The binder, an antibody Fv, covered an acidic stretch of loop and short helix on cytochrome c from Polaribacter, together with the protein's nearby C-terminal tail. Every effect on binding described here, like every structure, came from computation rather than experiment.

Target sequence: MNNYFKIIKKYVLFFIVLSLTSCLTNVEDEVEIDPCLDITFSVSVKPIIDAHCVQCHGNGGIYPNLTSYNLISLVAGKIKSEVVSREMPKEESLTQDQIDAIVCWVDSGALNN

Starting Fv: VH: EVQLVQSGAEVKKPGASVKVSCKASGYTYRIRFDHWVRQAPGQGLEWMGRIVINNGDTNYAQKFQGRVTMTRDTSISTAYMELSRLRSDDTAVYYCARLGLAYWGQGTLVTVSS VL: QSVLTQPPSVSEAPRQRVTISCSGSSSNIEGQHVHWYQQLPGKAPKLLIYYNKKRPAGVSDRFSGSKSGTSASLAISGLQSEDEADYYCAAWDESLNAWVFGGGTKLTVL

Here is the predicted structure of the unmutated complex.
């Protein structure tokens, strides 16, 4: 029954009455493993912040300092909201993959991993 | 279907090296790490290290620093773990794992004996 | 010695509930997620619980995880003979900059 759930969009609205959430038949790829499992601060998030944020948020700047885990984690929720809204960074744009990595990290608890 | 297929069992003498391969297929996600975990007979799981698939950066557990080398060939979706200067207590099943230790290969038995 | 401490074995009757403890420290369990693996005899480990309490698709809701302070727990309800396996907890350790595992717990269903 592996590929039936790829029609997800198609069923979402209209299966309600059917409740017969019909396990008809052959699931696609074994798993919807949460892709956030591969996201870590040290490899996925810190490099993005170093490359795109610390030129204004670094030592000696007037904005919040984002040069270490401790400083970054204190404002993790704010970082998420700013990158999701595309308010930050001001003079560059992050790719959707970069935004998603930050969102994953924040939503999983902003851990030092 | 996600699959991690490892190279076959090996028998080695003390002092030799072994290189285990792990070929991945069936992913629908971007995979960032390949991890290696070993298990000696009757013992628990022991993390050896990981490689970042995109750029080859490595992090090795302190116990294996200096003896382990992890590499990858992205053109064939394969990661490698090489352990050098083998000793009898390196006899174990060696696993690769991906997506935050969610998917595991079938394991490769490496036996080190005189 | 494993960095995370688990009982070497636990046992319980069919259809009953068992818990498996995992004890760590401030450098791992307290500040990091705990994951659980099931290893059937002769097989590779299988992810059972991640992020302390979440189940991958295909894992029965008879399995549940929890975490408090420096300790974590796996609970298995409605025990079945096919639950006989070794169970491992795992977490990232900030001090070691490494993944650490518990020593494993052999579950016997009597």
């Amino acid at each position: 029954m592996n590929n039936y759930f790829k029609i997800i969009k198609k069923y979402v609205l209209f299966f309600i009455v059917l409740s017969l959430t019909s396990c008809l038949t052959n699931v696609e790829d074994e798993v919807e493993i949460d892709p956030c499992l591969d996201i870590t601060f040290s490899v996925s998030v810190k490099p993005i912040i170093d490359a795109h944020c610390v030129q204004c948020h670094g030592n000696g700047g007037i904005y919040p300092n984002l040069t270490s885990y401790n400083l970054i984690s204190l404002v993790a929720g704010k970082i998420k909201s700013e990158v999701v809204s595309r308010e930050m960074p001001k003079e560059e744009s992050l790719t959707q993959d970069q935004i998603d990595a930050i969102v994953c990290w924040v939503d999983s608890g902003a851990l030092n991993n | 279907e996600v699959q991690l297929v490892q190279s076959g069992a090996e028998v080695k003498k003390p002092g030799a090296s072994v290189k285990v391969s792990c070929k991945a297929s069936g992913y629908t996600y971007r995979i960032r790490f390949d991890h290696w975990v070993r298990q000696a007979p009757g013992q628990g799981l022991e993390w050896m290290g990981r490689i970042v698939i995109n750029n080859g950066d490595t992090n090795y557990a302190q116990k294996f620093q200096g003896r382990v080398t992890m590499t990858r060939d992205t053109s064939i979706s394969t990661a490698y773990m090489e352990l050098s200067r083998l000793r009898s207590d390196d006899t174990a099943v060696y696993y690769c794992a991906r997506l935050g230790l969610a998917y595991w290969g079938q394991g490769t038995l490496v036996t080190v004996s005189s | 010695q494993s960095v995370l401490t688990q009982p070497p074995s636990v046992s319980e009757a069919p259809r009953q509930r068992v818990t498996i403890s995992c004890s760590g420290s401030s450098s791992n369990i307290e500040g990091q997620h705990v994951h659980w693996y099931q290893q059937l005899p002769g097989k590779a480990p299988k992810l059972l619980i991640y992020y302390n309490k979440k189940r991958p698709a295909g894992v029965s809701d008879r399995f549940s995880g929890s975490k408090s302070g420096t300790s974590a727990s796996l609970a298995i309800s409605g025990l079945q003979s096919e639950d006989e396996a070794d169970y491992y907890c795992a977490a990232w350790d900030e001090s070691l900059n490494a993944w650490v595992f518990g020593g494993g717990t052999k579950l016997t269903v009597l």

Residues are numbered sequentially along each chain. Binder residues are marked VH or VL, and unmarked residues belong to the target. Each candidate was built from and compared with the incumbent, the best design so far, initially the starting Fv.

## Candidate 1

VH Arg32Glu was strongly disfavored by the calculation. The CDR-H1 arginine had lain against Asp38 and Ile39, hydrogen-bonding to Asp38 through its backbone. The variant could not be placed reliably, perhaps because its new carboxylate repelled Asp38.

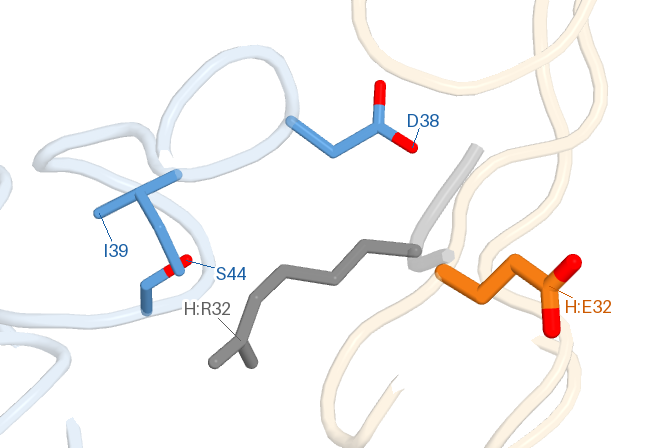
VH Arg32Glu near Asp38, Ile39 and Ser44, with the old side chain gray, the new one orange and target residues blue. Dashes in these pictures mark polar contacts in a single prediction; the text goes by what most predictions agree on, which may be fewer bonds.

## Candidate 2

Together, VH Tyr29Val and VH Gly100Arg scored far below the incumbent. The tyrosine had touched Pro35, and the glycine backbone had hydrogen-bonded to Asp38. No dependable pose emerged. Arginine may have crowded that close approach in CDR-H3, although its effect was not isolated.

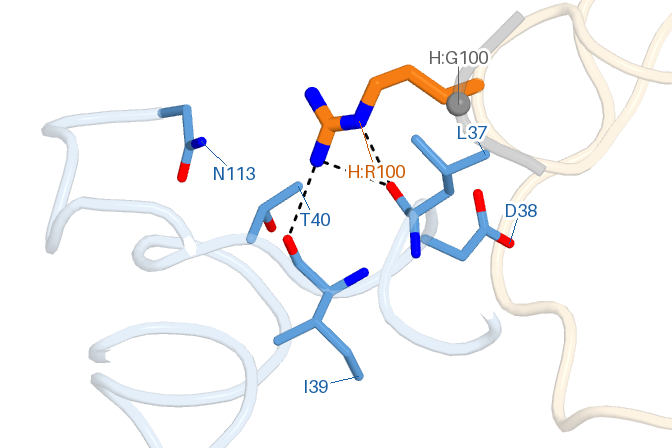
VH Gly100Arg near Leu37, Asp38, Ile39 and Thr40.

## Candidate 3

VH Tyr29Leu was predicted to be neutral, and the incumbent stayed. Leucine lost the tyrosine's packing against Pro35 and found no lasting substitute, suggesting that this contact contributed little.

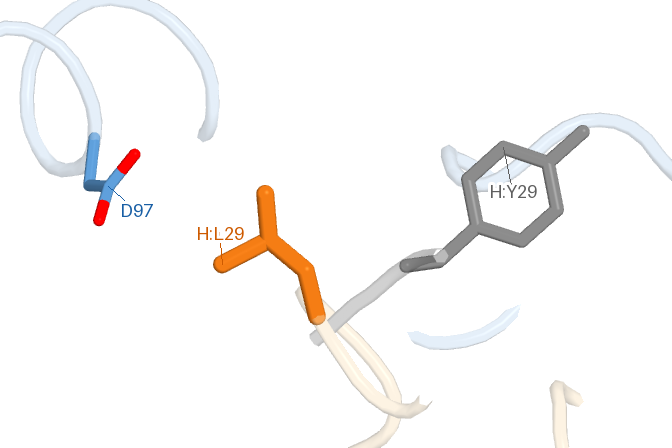
VH Tyr29Leu and Asp97, with the old binder superposed on the new pose.

## Candidate 4

The calculation disfavored VH Arg32Gln combined with VL His33Asn. Besides altering the arginine beside Asp38, this removed a CDR-L1 histidine that had hydrogen-bonded to the Ser108 backbone and rested on Leu111. The pose became uncertain, leaving the responsible substitution unidentified.

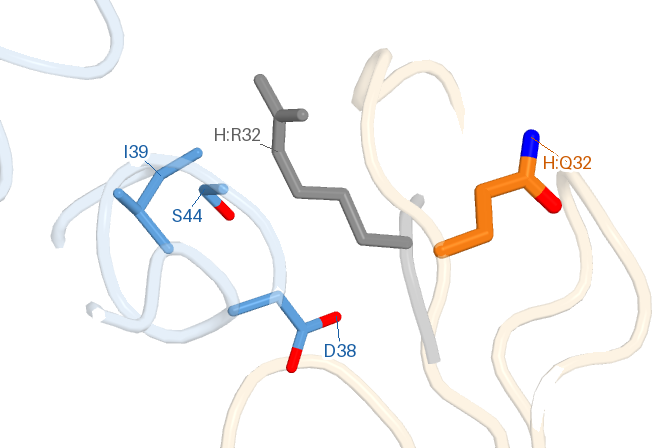
VH Arg32Gln beside Asp38, Ile39 and Ser44.

## Candidate 5

VH Ala102Pro, VL Gly31Asn and VL Tyr50Asn were jointly predicted to be highly deleterious. The original residues had, respectively, contacted Ile33, grazed Leu111, and covered Asp34 and Leu37. With no reliable pose, a lost aromatic surface and a constrained CDR-H3 backbone were both plausible causes.

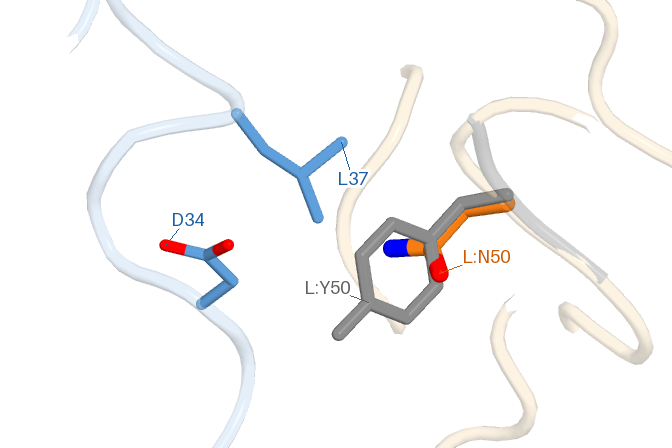
VL Tyr50Asn near Asp34 and Leu37, with the variant superposed on the earlier pose.

## Candidate 6

A candidate carrying VH Gly26Lys, VH Arg32Pro and VL Tyr51Leu fell far below the incumbent. The glycine had made no persistent contact, but VL Tyr51 had hydrogen-bonded to the Cys36 and Leu37 backbones and packed against Leu37 and Ser108. Leucine lacks that hydroxyl, and proline could have distorted the VH backbone beside Asp38. The model was too uncertain to distinguish these explanations.

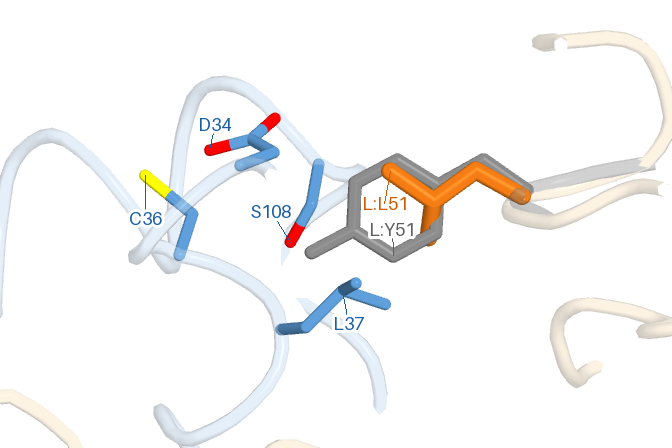
VL Tyr51Leu near Cys36, Leu37 and Ser108, with the variant superposed on the earlier pose.

## Candidate 7

On its own, VL His33Arg was heavily disfavored by the calculation and yielded no trustworthy pose. The compact histidine ring had probably suited the site between the Ser108 backbone and Leu111 better than a long, charged side chain could.

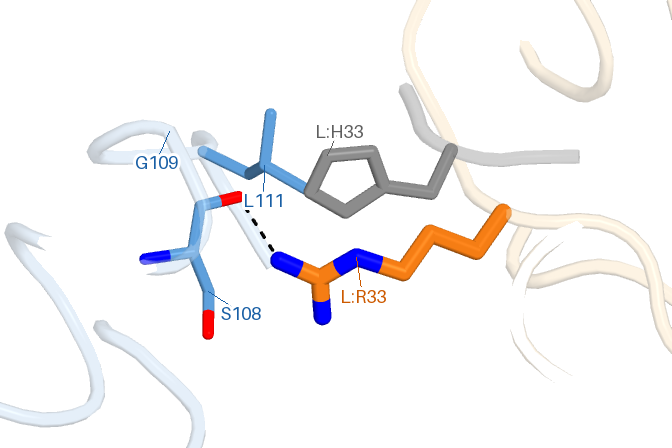
VL His33Arg near Ser108, Gly109 and Leu111.

## Candidate 8

VL Trp92Val scored level with the incumbent and was not adopted. The CDR-L3 tryptophan had leaned on the terminal Asn113, whereas valine made no steady contact. That packing appeared dispensable.

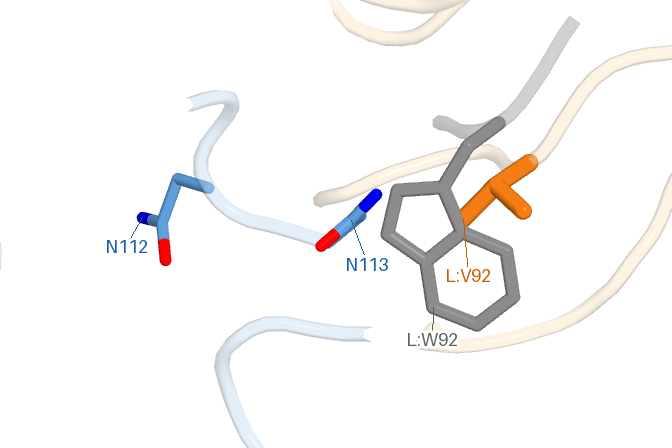
VL Trp92Val beside Asn112 and Asn113.

## Candidate 9

Combining VH Tyr29Asp, VH Arg30Leu and VH Leu99Trp was predicted to be severely deleterious. This put an acid near an acidic surface, removed the arginine's salt bridge to Asp97, and enlarged a leucine fitted against Ile33, Pro35 and Asp38. Any of these might have explained the failure to find a convincing pose.

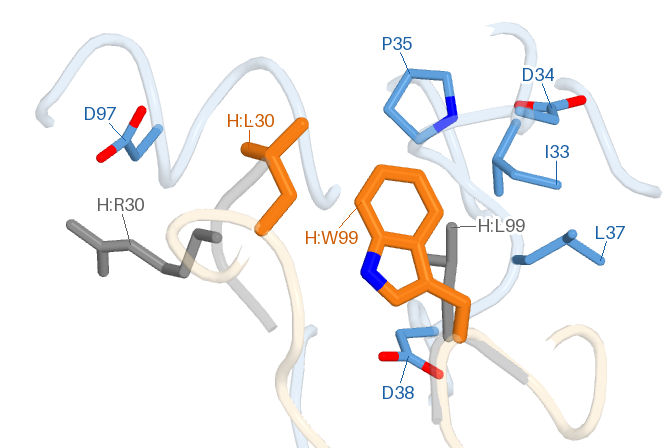
VH Leu99Trp and VH Arg30Leu with Ile33, Pro35, Asp38 and Asp97.

## Candidate 10

VH Phe33Gln scored above the incumbent and replaced it. Phenylalanine had packed against Asp38, Thr40 and Val43. Glutamine kept the Val43 contact and added a hydrogen bond to the Asp38 backbone, although VH Arg32 lost touch with Ile39. An amide apparently suited this partly polar patch better than an aromatic ring.

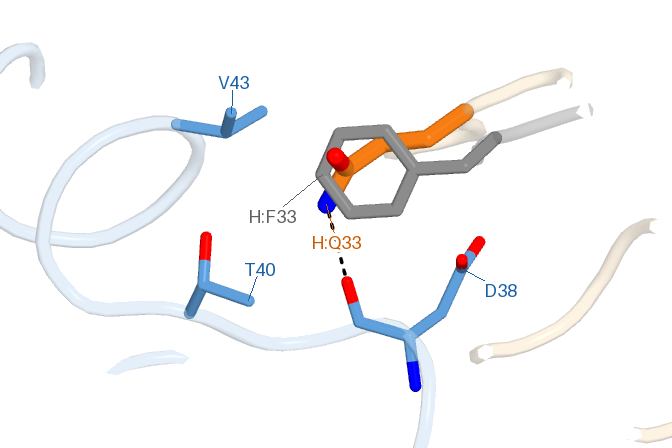
VH Phe33Gln with Asp38, Thr40 and Val43.

## Candidate 11

The pair VL Trp92Thr and VL Glu94His scored below the new incumbent. Threonine only brushed Asn113, while histidine packed against Asn112, which the glutamate had scarcely reached. VH Leu99 also gained contact with Leu37. Since valine had been tolerated at VL position 92, these contacts did not readily explain the decline.

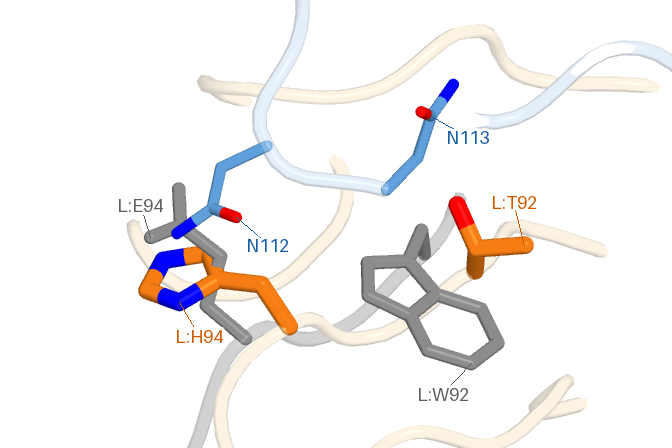
VL Trp92Thr and VL Glu94His beside Asn112 and Asn113.

## Candidate 12

VH Ile31Tyr with VL Gln32Tyr was predicted to be deleterious. The VH tyrosine gave up isoleucine's packing on Ser44 and merely grazed Asp38. The VL tyrosine preserved glutamine's hydrogen bond to the Asn112 backbone and spread across Leu111, Asn112 and Asn113. Wider contact with the tail was evidently not enough to make the pair favorable.

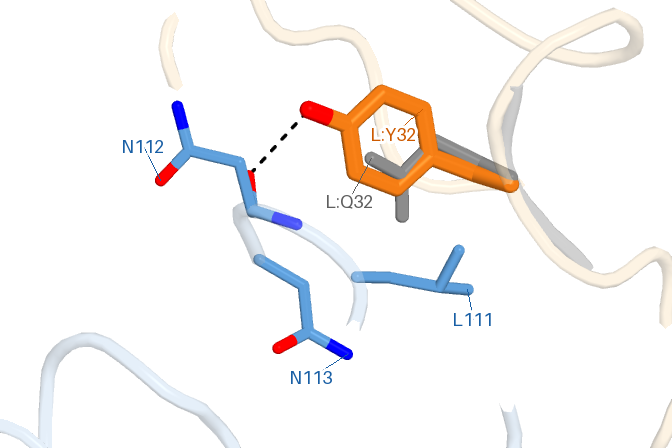
VL Gln32Tyr against Leu111, Asn112 and Asn113.

## Candidate 13

The calculation strongly disfavored the combination of VH Tyr29Pro, VH Leu99Val and VL Gln32Asn, and its pose was unresolved. Proline might have bent CDR-H1 near Pro35. The other substitutions shortened side chains, possibly withdrawing VH position 99 from Ile33, Pro35 and Asp38, and VL position 32 from the Asn112 backbone.

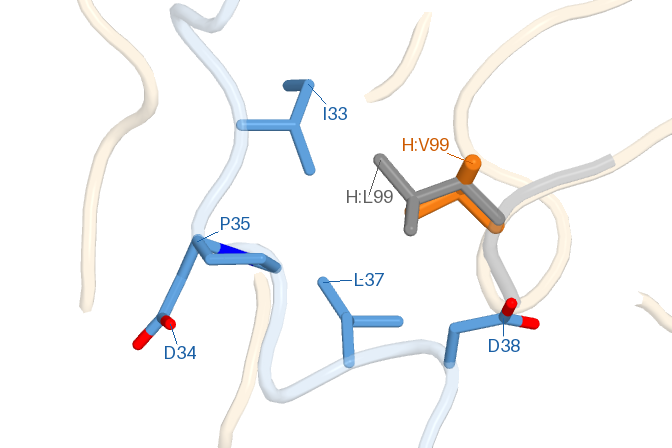
VH Leu99Val near Ile33, Pro35 and Asp38.

## Candidate 14

VH Ile31Phe, VH Arg32Gln and VH Ala102Gly were together predicted to be beneficial, and all three were carried forward. Phenylalanine extended isoleucine's Ser44 contact to Ile39, Ile48 and Ala101. Glutamine grazed Asp38, as the incumbent's arginine had, and glycine loosened the contact with Ile33. Elsewhere, VL Tyr50 gained a hydrogen bond to Asp34, and VL Pro56 and VL Val59 met Val31.

Broader hydrophobic packing may have helped, but no substitution was isolated. The tolerance of VH Gln32 here cast suspicion on VL His33Asn in candidate 4, though the backgrounds differed.

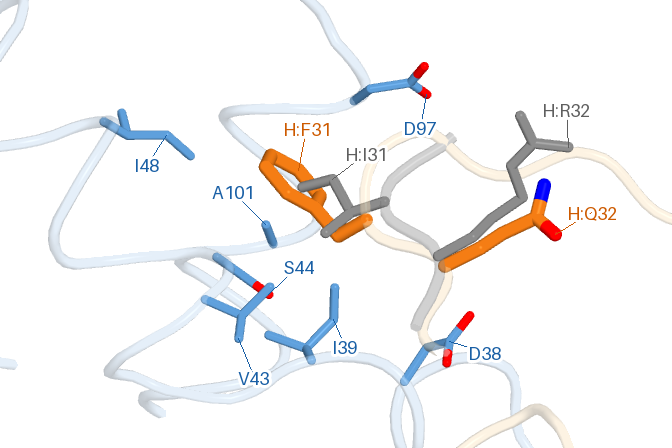
VH Ile31Phe and VH Arg32Gln with Asp38, Ile39, Ser44, Ile48 and Ala101.

## Candidate 15

With VH Val52Leu and VL Tyr51Gln, the design scored below the incumbent. Leucine retained valine's contact with Val43. Glutamine hydrogen-bonded to Ser108 but lost the tyrosine's bond to the Cys36 backbone and its packing on Leu37 and Ser108. Those losses were the likelier cause, and relief of a like-charge approach between VH Glu1 and Glu30 did not rescue the pair.

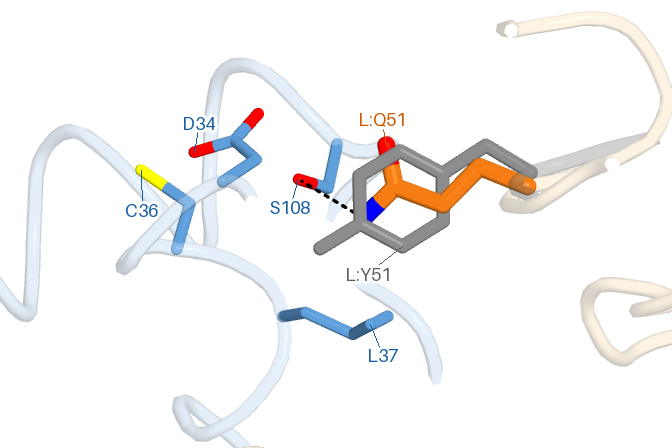
VL Tyr51Gln near Cys36, Leu37 and Ser108.

## Candidate 16

VH Tyr29Phe, VH Phe31Tyr and VH Gln33Phe together scored far below the incumbent. VH Phe29 firmed up a faint contact with Pro35, while VH Tyr31 kept Ile39 and Ser44 but lost Ile48 and Ala101. VH Phe33 packed on Thr40 and Val43 without the hydrogen bond to Asp38. Reversing candidate 10's substitution probably accounted for part of the drop.

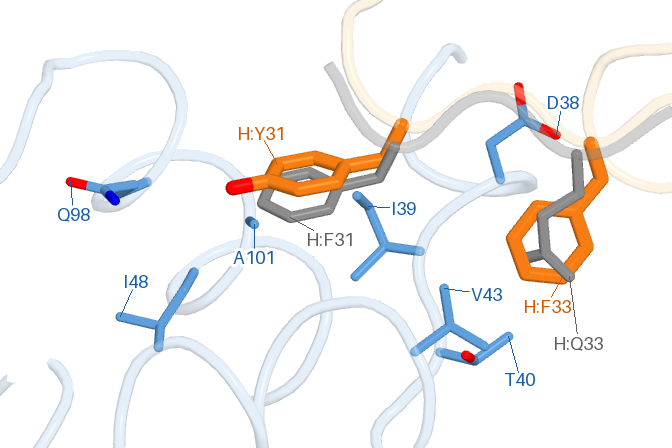
VH Phe31Tyr and VH Gln33Phe with Asp38, Ile39, Thr40, Val43, Ile48 and Ala101.

## Candidate 17

VH Arg30Lys with VH Tyr103Gln was favored by the calculation and became the incumbent. The arginine had by then been resting on Gln98, whereas lysine just brushed Asp38. Glutamine surrendered the tyrosine's packing and hydrogen bond to the Ile33 backbone, and VH Phe31 lost Ile39, Ser44 and Ile48. However, VH Tyr29 and the VH Gln32 backbone gained hydrogen bonds to Asp38, and VH Gln32 packed on Ile39. The benefit may therefore have been indirect, arising as CDR-H1 resettled around Asp38.

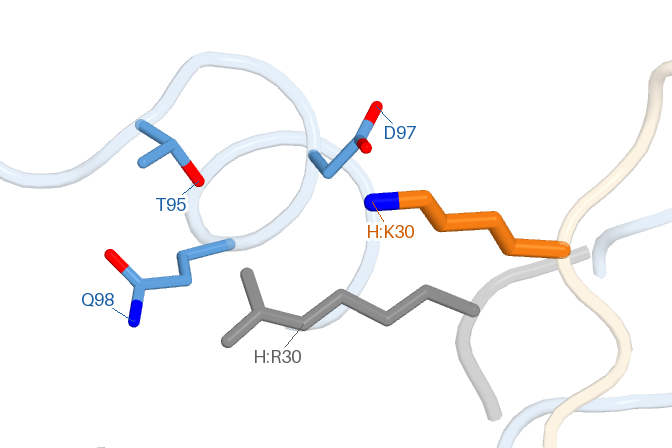
VH Arg30Lys near Thr95, Asp97 and Gln98.

## The resulting design

Candidate 17 was the best overall, scoring far above the starting Fv with a confidently modelled interface. It carried VH Arg30Lys, Ile31Phe, Arg32Gln, Phe33Gln, Ala102Gly and Tyr103Gln, with VL unchanged.

Final Fv: VH: EVQLVQSGAEVKKPGASVKVSCKASGYTYKFQQDHWVRQAPGQGLEWMGRIVINNGDTNYAQKFQGRVTMTRDTSISTAYMELSRLRSDDTAVYYCARLGLGQWGQGTLVTVSS VL: QSVLTQPPSVSEAPRQRVTISCSGSSSNIEGQHVHWYQQLPGKAPKLLIYYNKKRPAGVSDRFSGSKSGTSASLAISGLQSEDEADYYCAAWDESLNAWVFGGGTKLTVL

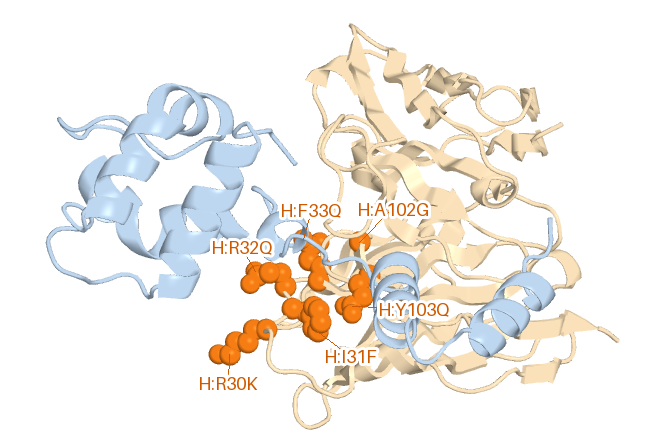
The final complex, with the target pale blue, the binder pale orange and the substituted side chains as orange spheres.

The predictions favored neutral hydrogen-bonding groups around Asp38. VH Tyr29 and the VH Gln32 backbone bonded to it, with VH Gln32 also reaching Ser44. VH Gln33, the only substitution shown to be beneficial alone, ended up bonding to Thr40 and packing on Val43. Medium-sized aliphatic side chains supplied the adjoining packing, VH Leu99 on Ile33 and VH Val52 on Val43.

In VL, the predictions favored keeping Tyr50 and Tyr51, whose rings covered the target's Leu37 while their hydroxyls could bond to Asp34 and the nearby backbone. They also favored compact VL His33 at Ser108 and Leu111, with VL Gln32 reaching the Asn112 backbone. Packing on Asn113 appeared optional.

The clearest things to avoid were glutamate at VH position 32, arginine at VL position 33 and a return to phenylalanine at VH position 33. Prolines in the contacting VH loops, and resizing VH Leu99 or VH Gly100, were also disfavored, though only in combination with other substitutions.